# Fitting a minibinder to an arginine-rich surface

How can a small helical protein grip a surface crowded with positive charge? This site, on a 4'-phosphopantetheinyl transferase domain-containing protein from Alistipes, mixes many arginines with aromatic rings and a few acidic side chains. A binder has to cover the nonpolar patches while accommodating both kinds of charge.

Target sequence: MTLRCILAPLASPDTLRGQVTDADWAAAAAFPPRRRAEYLTWRAVVYRELGAVPIGYDAAGGPVLIGDPRHIGVSHGGGHAAVVISDRPCAVDIESETRRFTRAAAHFLTPAEAALGDDPRVAGVVWCAKETLYKLARRRGLDLLRDLAIERIDFAAGEVVGRVRGGEPIPMRLELREGLIVVHTL

Starting 88-residue binder: MEIDFEKLEKELEEIFKVMRKYYSEEELNEYKKAIEEFLKLLKKDPKYASQFKELYKDISEIEDELDDEDFELIFMVLVKYARKYSKK

Backbone model:
Amino acid sequence: MTLRCILAPLASPDTLRGQVTDADWAAAAAFPPRRRAEYLTWRAVVYRELGAVPIGYDAAGGPVLIGDPRHIGVSHGGGHAAVVISDRPCAVDIESETRRFTRAAAHFLTPAEAALGDDPRVAGVVWCAKETLYKLARRRGLDLLRDLAIERIDFAAGEVVGRVRGGEPIPMRLELREGLIVVHTL
Amino acid sequence: MEIDFEKLEKELEEIFKVMRKYYSEEELNEYKKAIEEFLKLLKKDPKYASQFKELYKDISEIEDELDDEDFELIFMVLVKYARKYSKK
Repeated sequence: MTLRCILAPLASPDTLRGQVTDADWAAAAAFPPRRRAEYLTWRAVVYRELGAVPIGYDAAGGPVLIGDPRHIGVSHGGGHAAVVISDRPCAVDIESETRRFTRAAAHFLTPAEAALGDDPRVAGVVWCAKETLYKLARRRGLDLLRDLAIERIDFAAGEVVGRVRGGEPIPMRLELREGLIVVHTL
Repeated sequence: MEIDFEKLEKELEEIFKVMRKYYSEEELNEYKKAIEEFLKLLKKDPKYASQFKELYKDISEIEDELDDEDFELIFMVLVKYARKYSKK
């Protein structure tokens, strides 16, 4: 029932060789350096926490555990990978606290959402929260402005609340740690 | 509002060049396919131009001073936008 969120610094691929499958290692060999480190790091976290469970992807491209009833979510950013593990559908998104959102803001951030706090990280929190909702929905094509809405940010309590297409409120955990904005489902 | 498709496609190639540093070829091919399908719709039926105009401005006004983080954010927005019109 309780969600676990594991945050891991990206590791050098060489240090991960014995912590991932031969198939993972082979698949990552053709990836650019950052993607290779990301791919191997988060898979190593999953195997360490859950054992040698096969990892697949659903129709929306989200990770799933094959033959295991638990759910996972993955994000990378700011030199880290984040993995969430839960008995319920779950998602996570992370970004560096210093990432600039000025140019992209018009495409995901409404004036009402910009006003949710007096903290310069509001745009980044909204971005992470909308990415988390997008991933939680396990469907493609959701509109960042019309289909995803953030209603509340409570920095002190570490909570963000949003909705998908006007549905029920979805509470999420907000953490500001290790230079990262971290938002995940509960 | 007239979309300069030649300019747009040139700027998209610039974005993809940057993204090759960070994404696998399989991922990029999937994203490119979604974007190409949207561009075909846009060329065929200009009614989509009004919904795309703000993002088009951001893409067409890309300058040499943008860093990879700016490119990646615009790219992520573009992919999500294009997927609104994808059947995949």

All structures and binding changes here are computed, not measured. Mutations are always in the binder, and each mutant is built on and compared with the baseline, the best design so far.

## 1. Positions 80, 83, 84 and 87

Q: With lysine 80 to histidine, arginine 83 to tyrosine, lysine 84 to tyrosine and lysine 87 to asparagine, does the binder become less sticky?

A: No, it is predicted to become stickier, and these mutations enter the baseline. In helix 4, His80 replaces a salt bridge to target Glu131 with a hydrogen bond. Tyr83 lies against target Arg140 without the former charge repulsion. Tyr84 gives up a salt bridge to target Asp143 but packs against and hydrogen-bonds to target Arg146. Asn87 only grazes the target. Shedding positive charge near arginines plausibly helps.

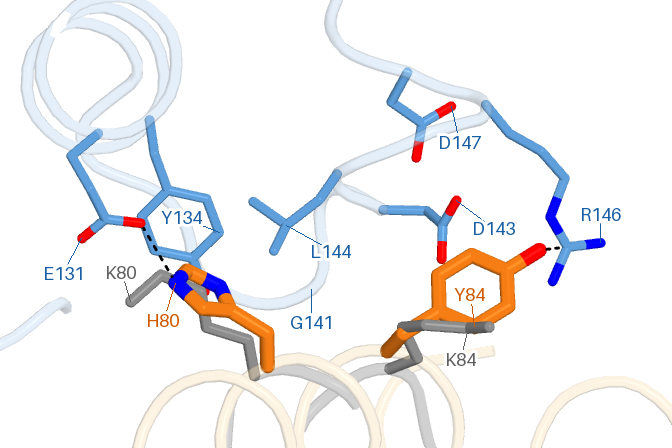
Lysine 84 to tyrosine and lysine 80 to histidine near target Glu131, Tyr134, Asp143 and Arg146, with old side chains gray, new ones orange and target residues blue. Each close-up shows one of several predicted models, with close polar atoms joined by dashes; the text follows the consensus of the predictions, so the two can differ.

## 2. Positions 22, 55, 80 and 83

Q: What do tyrosine 22 to valine, leucine 55 to glutamate, histidine 80 to leucine and tyrosine 83 to serine do to target engagement?

A: Much weaker engagement is predicted. The original side chains meet target Arg34, His107, Glu131 and Arg140, respectively. The mutant cannot be placed reliably, so its contacts offer no explanation.

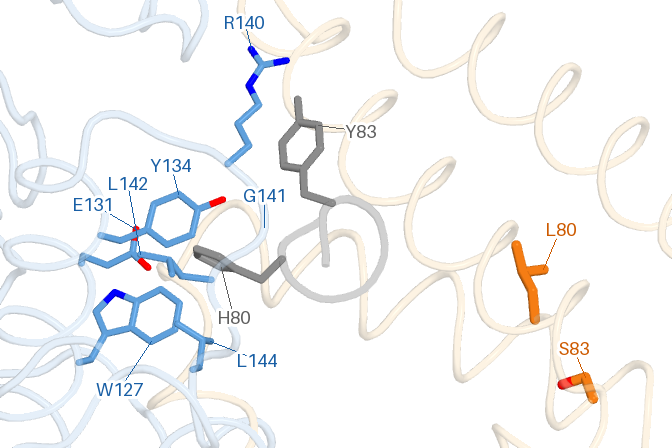
Histidine 80 to leucine and tyrosine 83 to serine, overlaid on the baseline pose near target Glu131, Tyr134 and Arg140.

## 3. Positions 14, 51 and 76

Q: True or false: glutamate 14 to lysine, glutamine 51 to glutamate and methionine 76 to lysine weaken binding.

A: False, predicted binding strengthens, and all three join the baseline. In helix 3, Glu51 turns a hydrogen bond with target Arg146 into a salt bridge. Lys76 keeps methionine's packing against target Trp127 and adds a salt bridge to target Glu95, despite the nearby target Arg99. Position 14 makes no lasting contact, so the new charge pairs are the likelier cause.

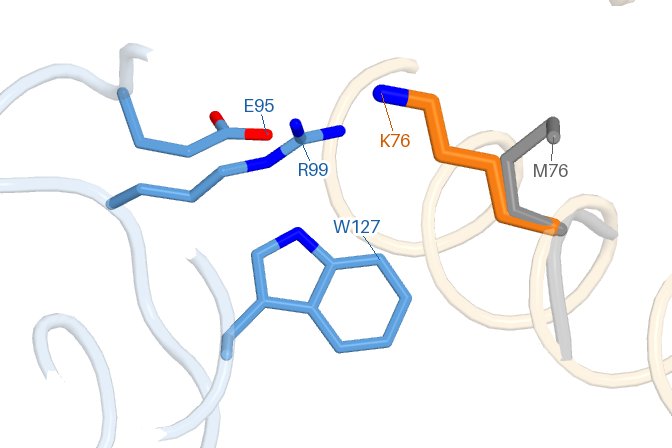
Methionine 76 to lysine beside target Glu95, Arg99 and Trp127.

## 4. Positions 22, 69, 77 and 84

Q: With tyrosine 22 to phenylalanine, glutamate 69 to lysine, valine 77 to alanine and tyrosine 84 to serine, is binding tightened or loosened?

A: Loosened, according to the prediction. Phe22 still rests on target Arg34, and Lys69 keeps the backbone hydrogen bond to target Arg99. However, Ala77 no longer reaches target Trp127, and Ser84 loses target Arg146. Smaller side chains may leave these surfaces poorly covered.

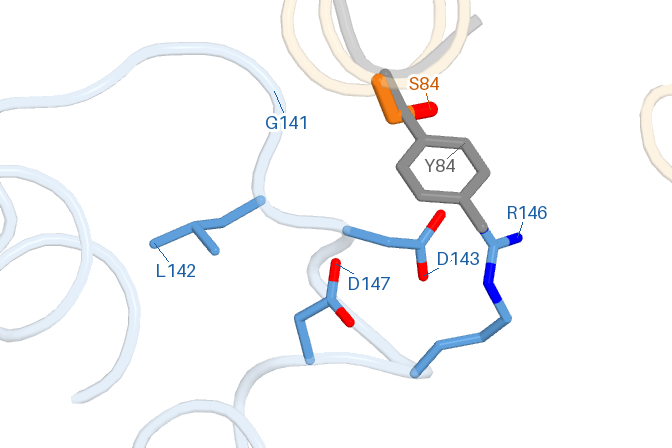
Tyrosine 84 to serine near target Gly141, Asp143 and Arg146.

## 5. Positions 20, 51, 55 and 85

Q: Do arginine 20 to lysine, glutamate 51 to leucine, leucine 55 to phenylalanine and tyrosine 85 to methionine make the binder less sticky?

A: Yes, far less sticky in the model. The binder docks differently: Leu51 leaves target Arg146 for target Phe31, and Phe55 leaves target His107 for target Pro32. Positions 20 and 85 lose their light contacts. The new nonpolar pairings apparently cannot replace the original arrangement.

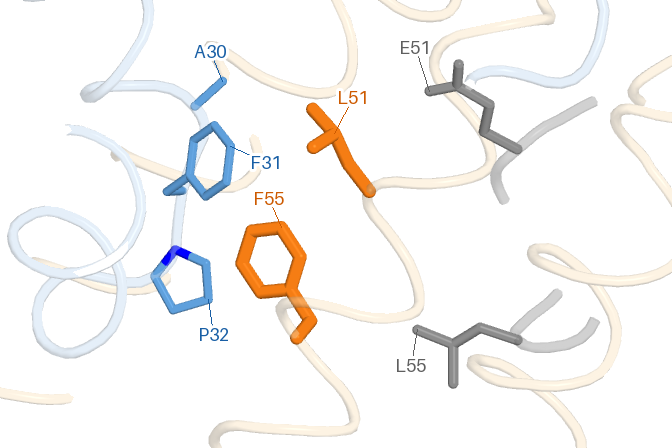
Leucine 55 to phenylalanine and glutamate 51 to leucine near target Phe31 and Pro32, with the old binder overlaid on the new pose.

## 6. Positions 27, 54, 72 and 85

Q: Predict the consequence of glutamate 27 to lysine, glutamate 54 to alanine, glutamate 72 to lysine and tyrosine 85 to histidine.

A: Probably much weaker engagement. Glu27's salt bridge to target Arg35 disappears, as do Glu72's to target Arg34 and Arg99. The new lysines sit near target Arg140 and Arg34, so attraction seems to give way to repulsion. Positions 54 and 85 have little contact to lose.

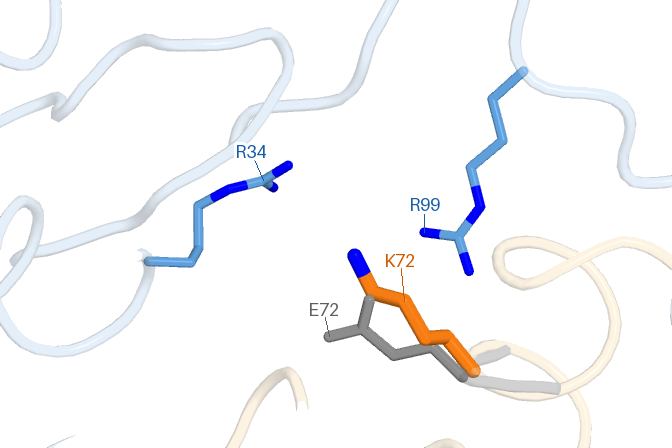
Glutamate 72 to lysine near target Arg34 and Arg99.

## 7. Positions 39, 73, 87 and 88

Q: True or false: leucine 39 to proline, leucine 73 to methionine, asparagine 87 to lysine and lysine 88 to valine weaken binding.

A: True, predicted binding is far weaker. The pose changes, position 73 leaves target Phe101, Ala104 and Trp127, and Lys87 and Val88 end up by target Ala60. Pro39 makes no steady target contact, but proline lacks the backbone NH that a helix relies on and may distort helix 2.

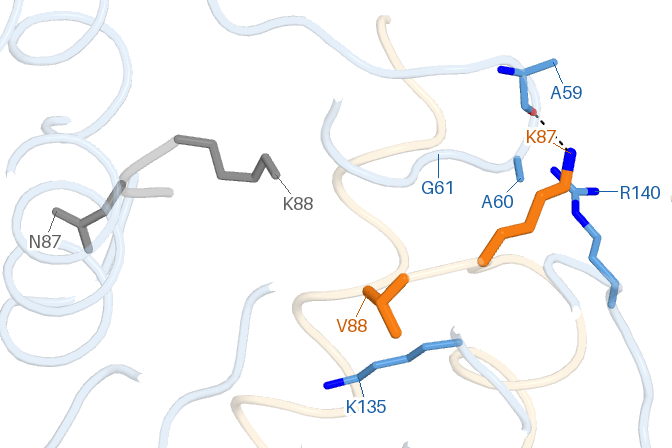
Asparagine 87 to lysine and lysine 88 to valine near target Ala60, Lys135 and Arg140, with the old binder overlaid on the new pose.

## 8. Positions 23, 51 and 85

Q: Do tyrosine 23 to phenylalanine, glutamate 51 to lysine and tyrosine 85 to lysine tighten or loosen binding?

A: They loosen it greatly, by the look of the model. Phe23 keeps the same faint contacts. Lys51 hydrogen-bonds to target His107 instead of pairing with target Arg146, and binder residues 84 and 85 also lose that arginine. Added positive charge may make this region inhospitable to it.

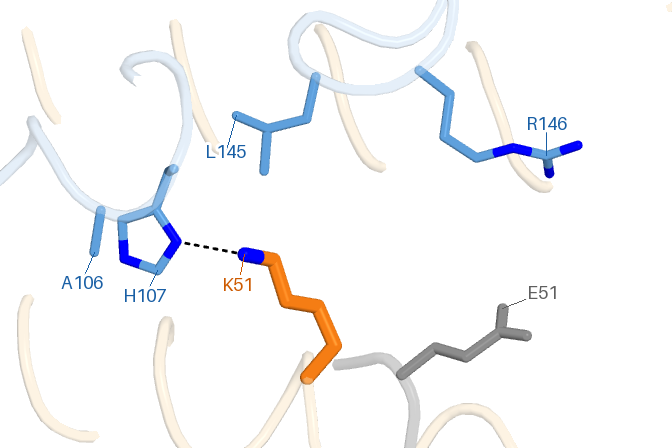
Glutamate 51 to lysine near target His107 and Arg146.

## 9. Positions 20, 27, 51 and 70

Q: Is the binder less sticky with arginine 20 to glutamine, glutamate 27 to valine, glutamate 51 to histidine and aspartate 70 to lysine?

A: Yes, it is expected to be much less sticky. Gln20 still brushes target Pro32, but Val27 and Lys70 lose salt bridges to target Arg35 and Arg100, and His51 offers target Arg146 only a hydrogen bond. Binder Asp67 and Glu72 each lose a bridge too. Removing several acids together probably undermines the charge match.

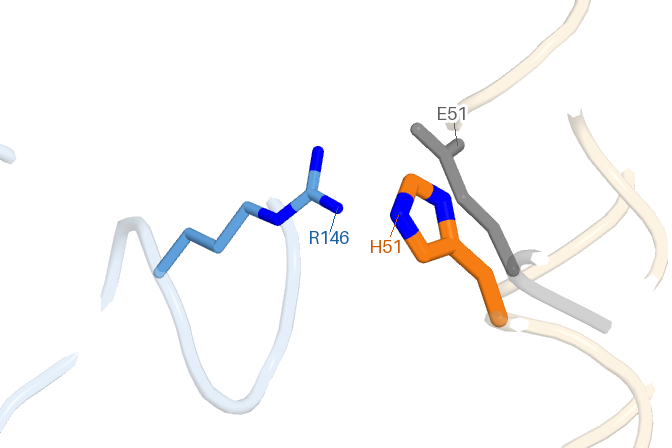
Glutamate 51 to histidine beside target Arg146.

## 10. Positions 21, 71, 73 and 83

Q: How does engagement respond to lysine 21 to glutamate, phenylalanine 71 to tyrosine, leucine 73 to methionine and tyrosine 83 to phenylalanine?

A: Probably no real change is the prediction, and the baseline stays. Positions 21 and 71 are peripheral. Met73 covers target Phe101, Ala104 and Trp127 as leucine does, so methionine alone is unlikely to explain mutant 7. Phe83 still lies against target Arg140, suggesting that the hydroxyl is dispensable.

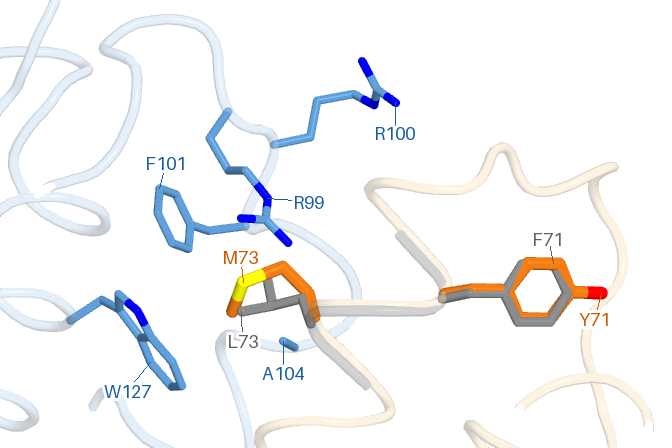
Leucine 73 to methionine and phenylalanine 71 to tyrosine, with target Arg99, Phe101, Ala104 and Trp127.

## 11. Positions 31, 62, 70 and 88

Q: True or false: tyrosine 31 to lysine, isoleucine 62 to valine, aspartate 70 to glutamate and lysine 88 to glutamine weaken binding.

A: False; predicted binding barely shifts, and the baseline stays. Glu70 preserves the salt bridge to target Arg100, which apparently accepts either acid. The other three positions have little or no target contact.

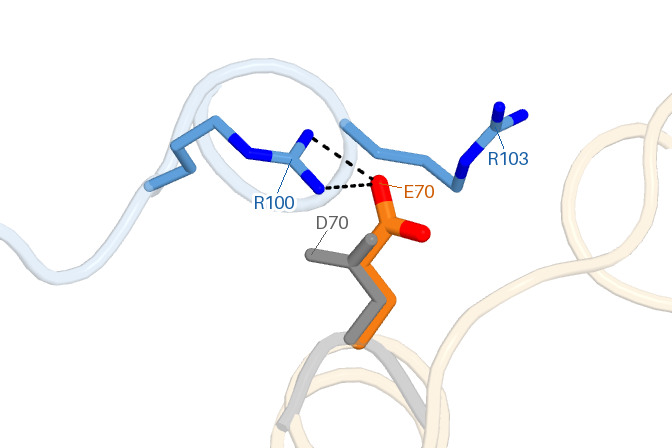
Aspartate 70 to glutamate near target Arg100 and Arg103.

## 12. Positions 72, 77 and 80

Q: With glutamate 72 to glutamine, valine 77 to tyrosine and histidine 80 to lysine, is binding tightened or loosened?

A: Sharply loosened, the model suggests. Neutral Gln72 forfeits the salt bridges to target Arg34 and Arg99. Tyr77 gains contacts with target Ala104, Phe108 and Leu144, and Lys80 regains its bridge to target Glu131. More contacts need not mean a better fit: the lost acid, crowding by the ring, or both may outweigh them.

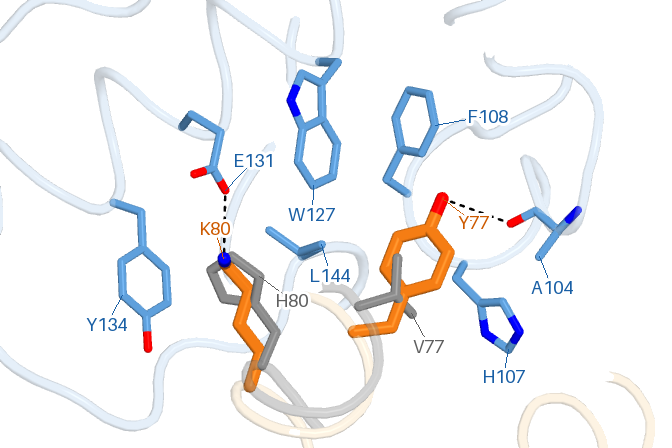
Valine 77 to tyrosine and histidine 80 to lysine among target Ala104, His107, Trp127, Glu131 and Tyr134.

## 13. Positions 20, 51, 67 and 84

Q: Does stickiness fall with arginine 20 to phenylalanine, glutamate 51 to tyrosine, aspartate 67 to tryptophan and tyrosine 84 to aspartate?

A: Yes, predicted stickiness falls steeply. Phe20 stays marginal, Tyr51 loses target Arg146, and Trp67 trades a salt bridge with target Arg100 for packing. Asp84 pairs with target Arg146 but approaches target Asp143 and Asp147, so an acid may suit this mixed-charge loop poorly.

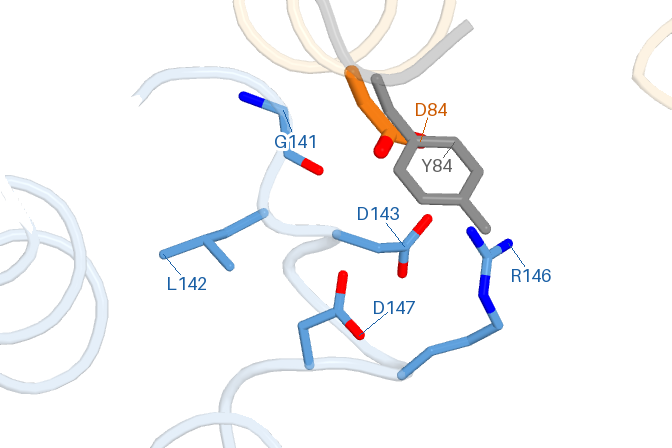
Tyrosine 84 to aspartate near target Asp143, Arg146 and Asp147.

## 14. Positions 51, 76 and 81

Q: Predict the effect on engagement of glutamate 51 to glutamine, lysine 76 to arginine and tyrosine 81 to leucine.

A: Probably little change, so the baseline stays. Gln51 swaps the bridge to target Arg146 for a hydrogen bond to target Asp143, while Leu81 remains marginal. Arg76 keeps target Trp127 and Glu95 and adds bridges to target Asp93 and Glu131. Gains and losses may cancel, or the bridge from position 51 may be optional.

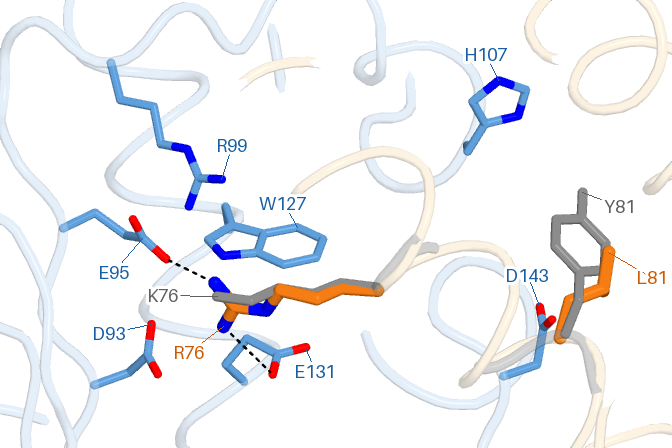
Lysine 76 to arginine and tyrosine 81 to leucine, with target Asp93, Glu95, Trp127, Glu131 and Asp143.

## 15. Positions 21, 73, 77 and 80

Q: True or false: lysine 21 to arginine, leucine 73 to valine, valine 77 to threonine and histidine 80 to phenylalanine weaken binding.

A: True, computed binding is much weaker. Arg21 stays peripheral, and Val73 keeps leucine's partners with a shorter side chain. Thr77 loses target Trp127, and Phe80 cannot hydrogen-bond to target Glu131. Binder Asp70, Glu72 and Lys76 each lose a salt bridge, though Lys76 gains another. Helix 4 may sit less snugly.

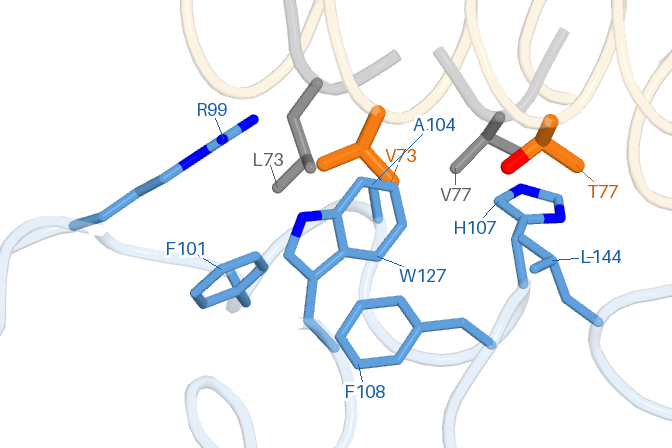
Leucine 73 to valine and valine 77 to threonine against target Phe101, Ala104, His107 and Trp127.

## What this target wants

The best design overall is mutant 3, which also carries the mutations of mutant 1. Its interface is confidently modelled, and it is predicted to bind better than the starting design.

Final sequence: MEIDFEKLEKELEKIFKVMRKYYSEEELNEYKKAIEEFLKLLKKDPKYASEFKELYKDISEIEDELDDEDFELIFKVLVHYAYYYSNK

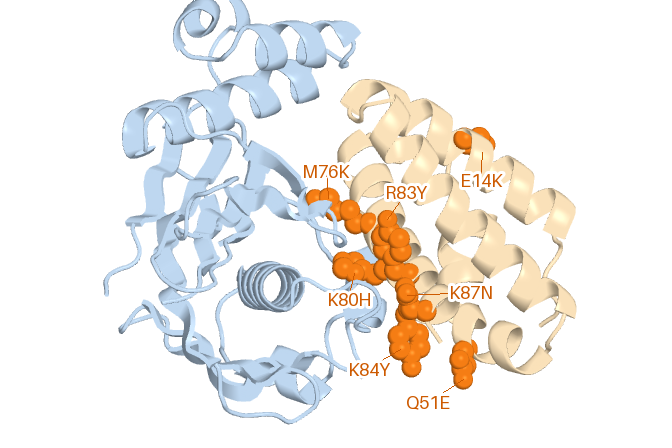
The final complex, with the target pale blue, the binder pale orange and side chains that differ from the start shown as orange spheres.

Because every mutant combines mutations, preferences at single positions are inferences. The predictions favor an interface carried by helix 4, with leucine or methionine at 73 and valine at 77 against the patch around target Trp127. They favor lysine or arginine at 76, reaching target Glu95, and histidine at 80, hydrogen-bonded to target Glu131. Aromatic rings at 83 and 84 suit target Arg140 and Arg146.

Around this core, they favor acids at 27, 70 and 72, facing target Arg35, Arg100 and Arg99, and glutamate or glutamine at 51. They disfavor removing or reversing those charges at 27, 70 and 72, lysine at 51, smaller, polar or bulky replacements at 77, nonpolar residues at 80, serine or aspartate at 84, and proline within helix 2.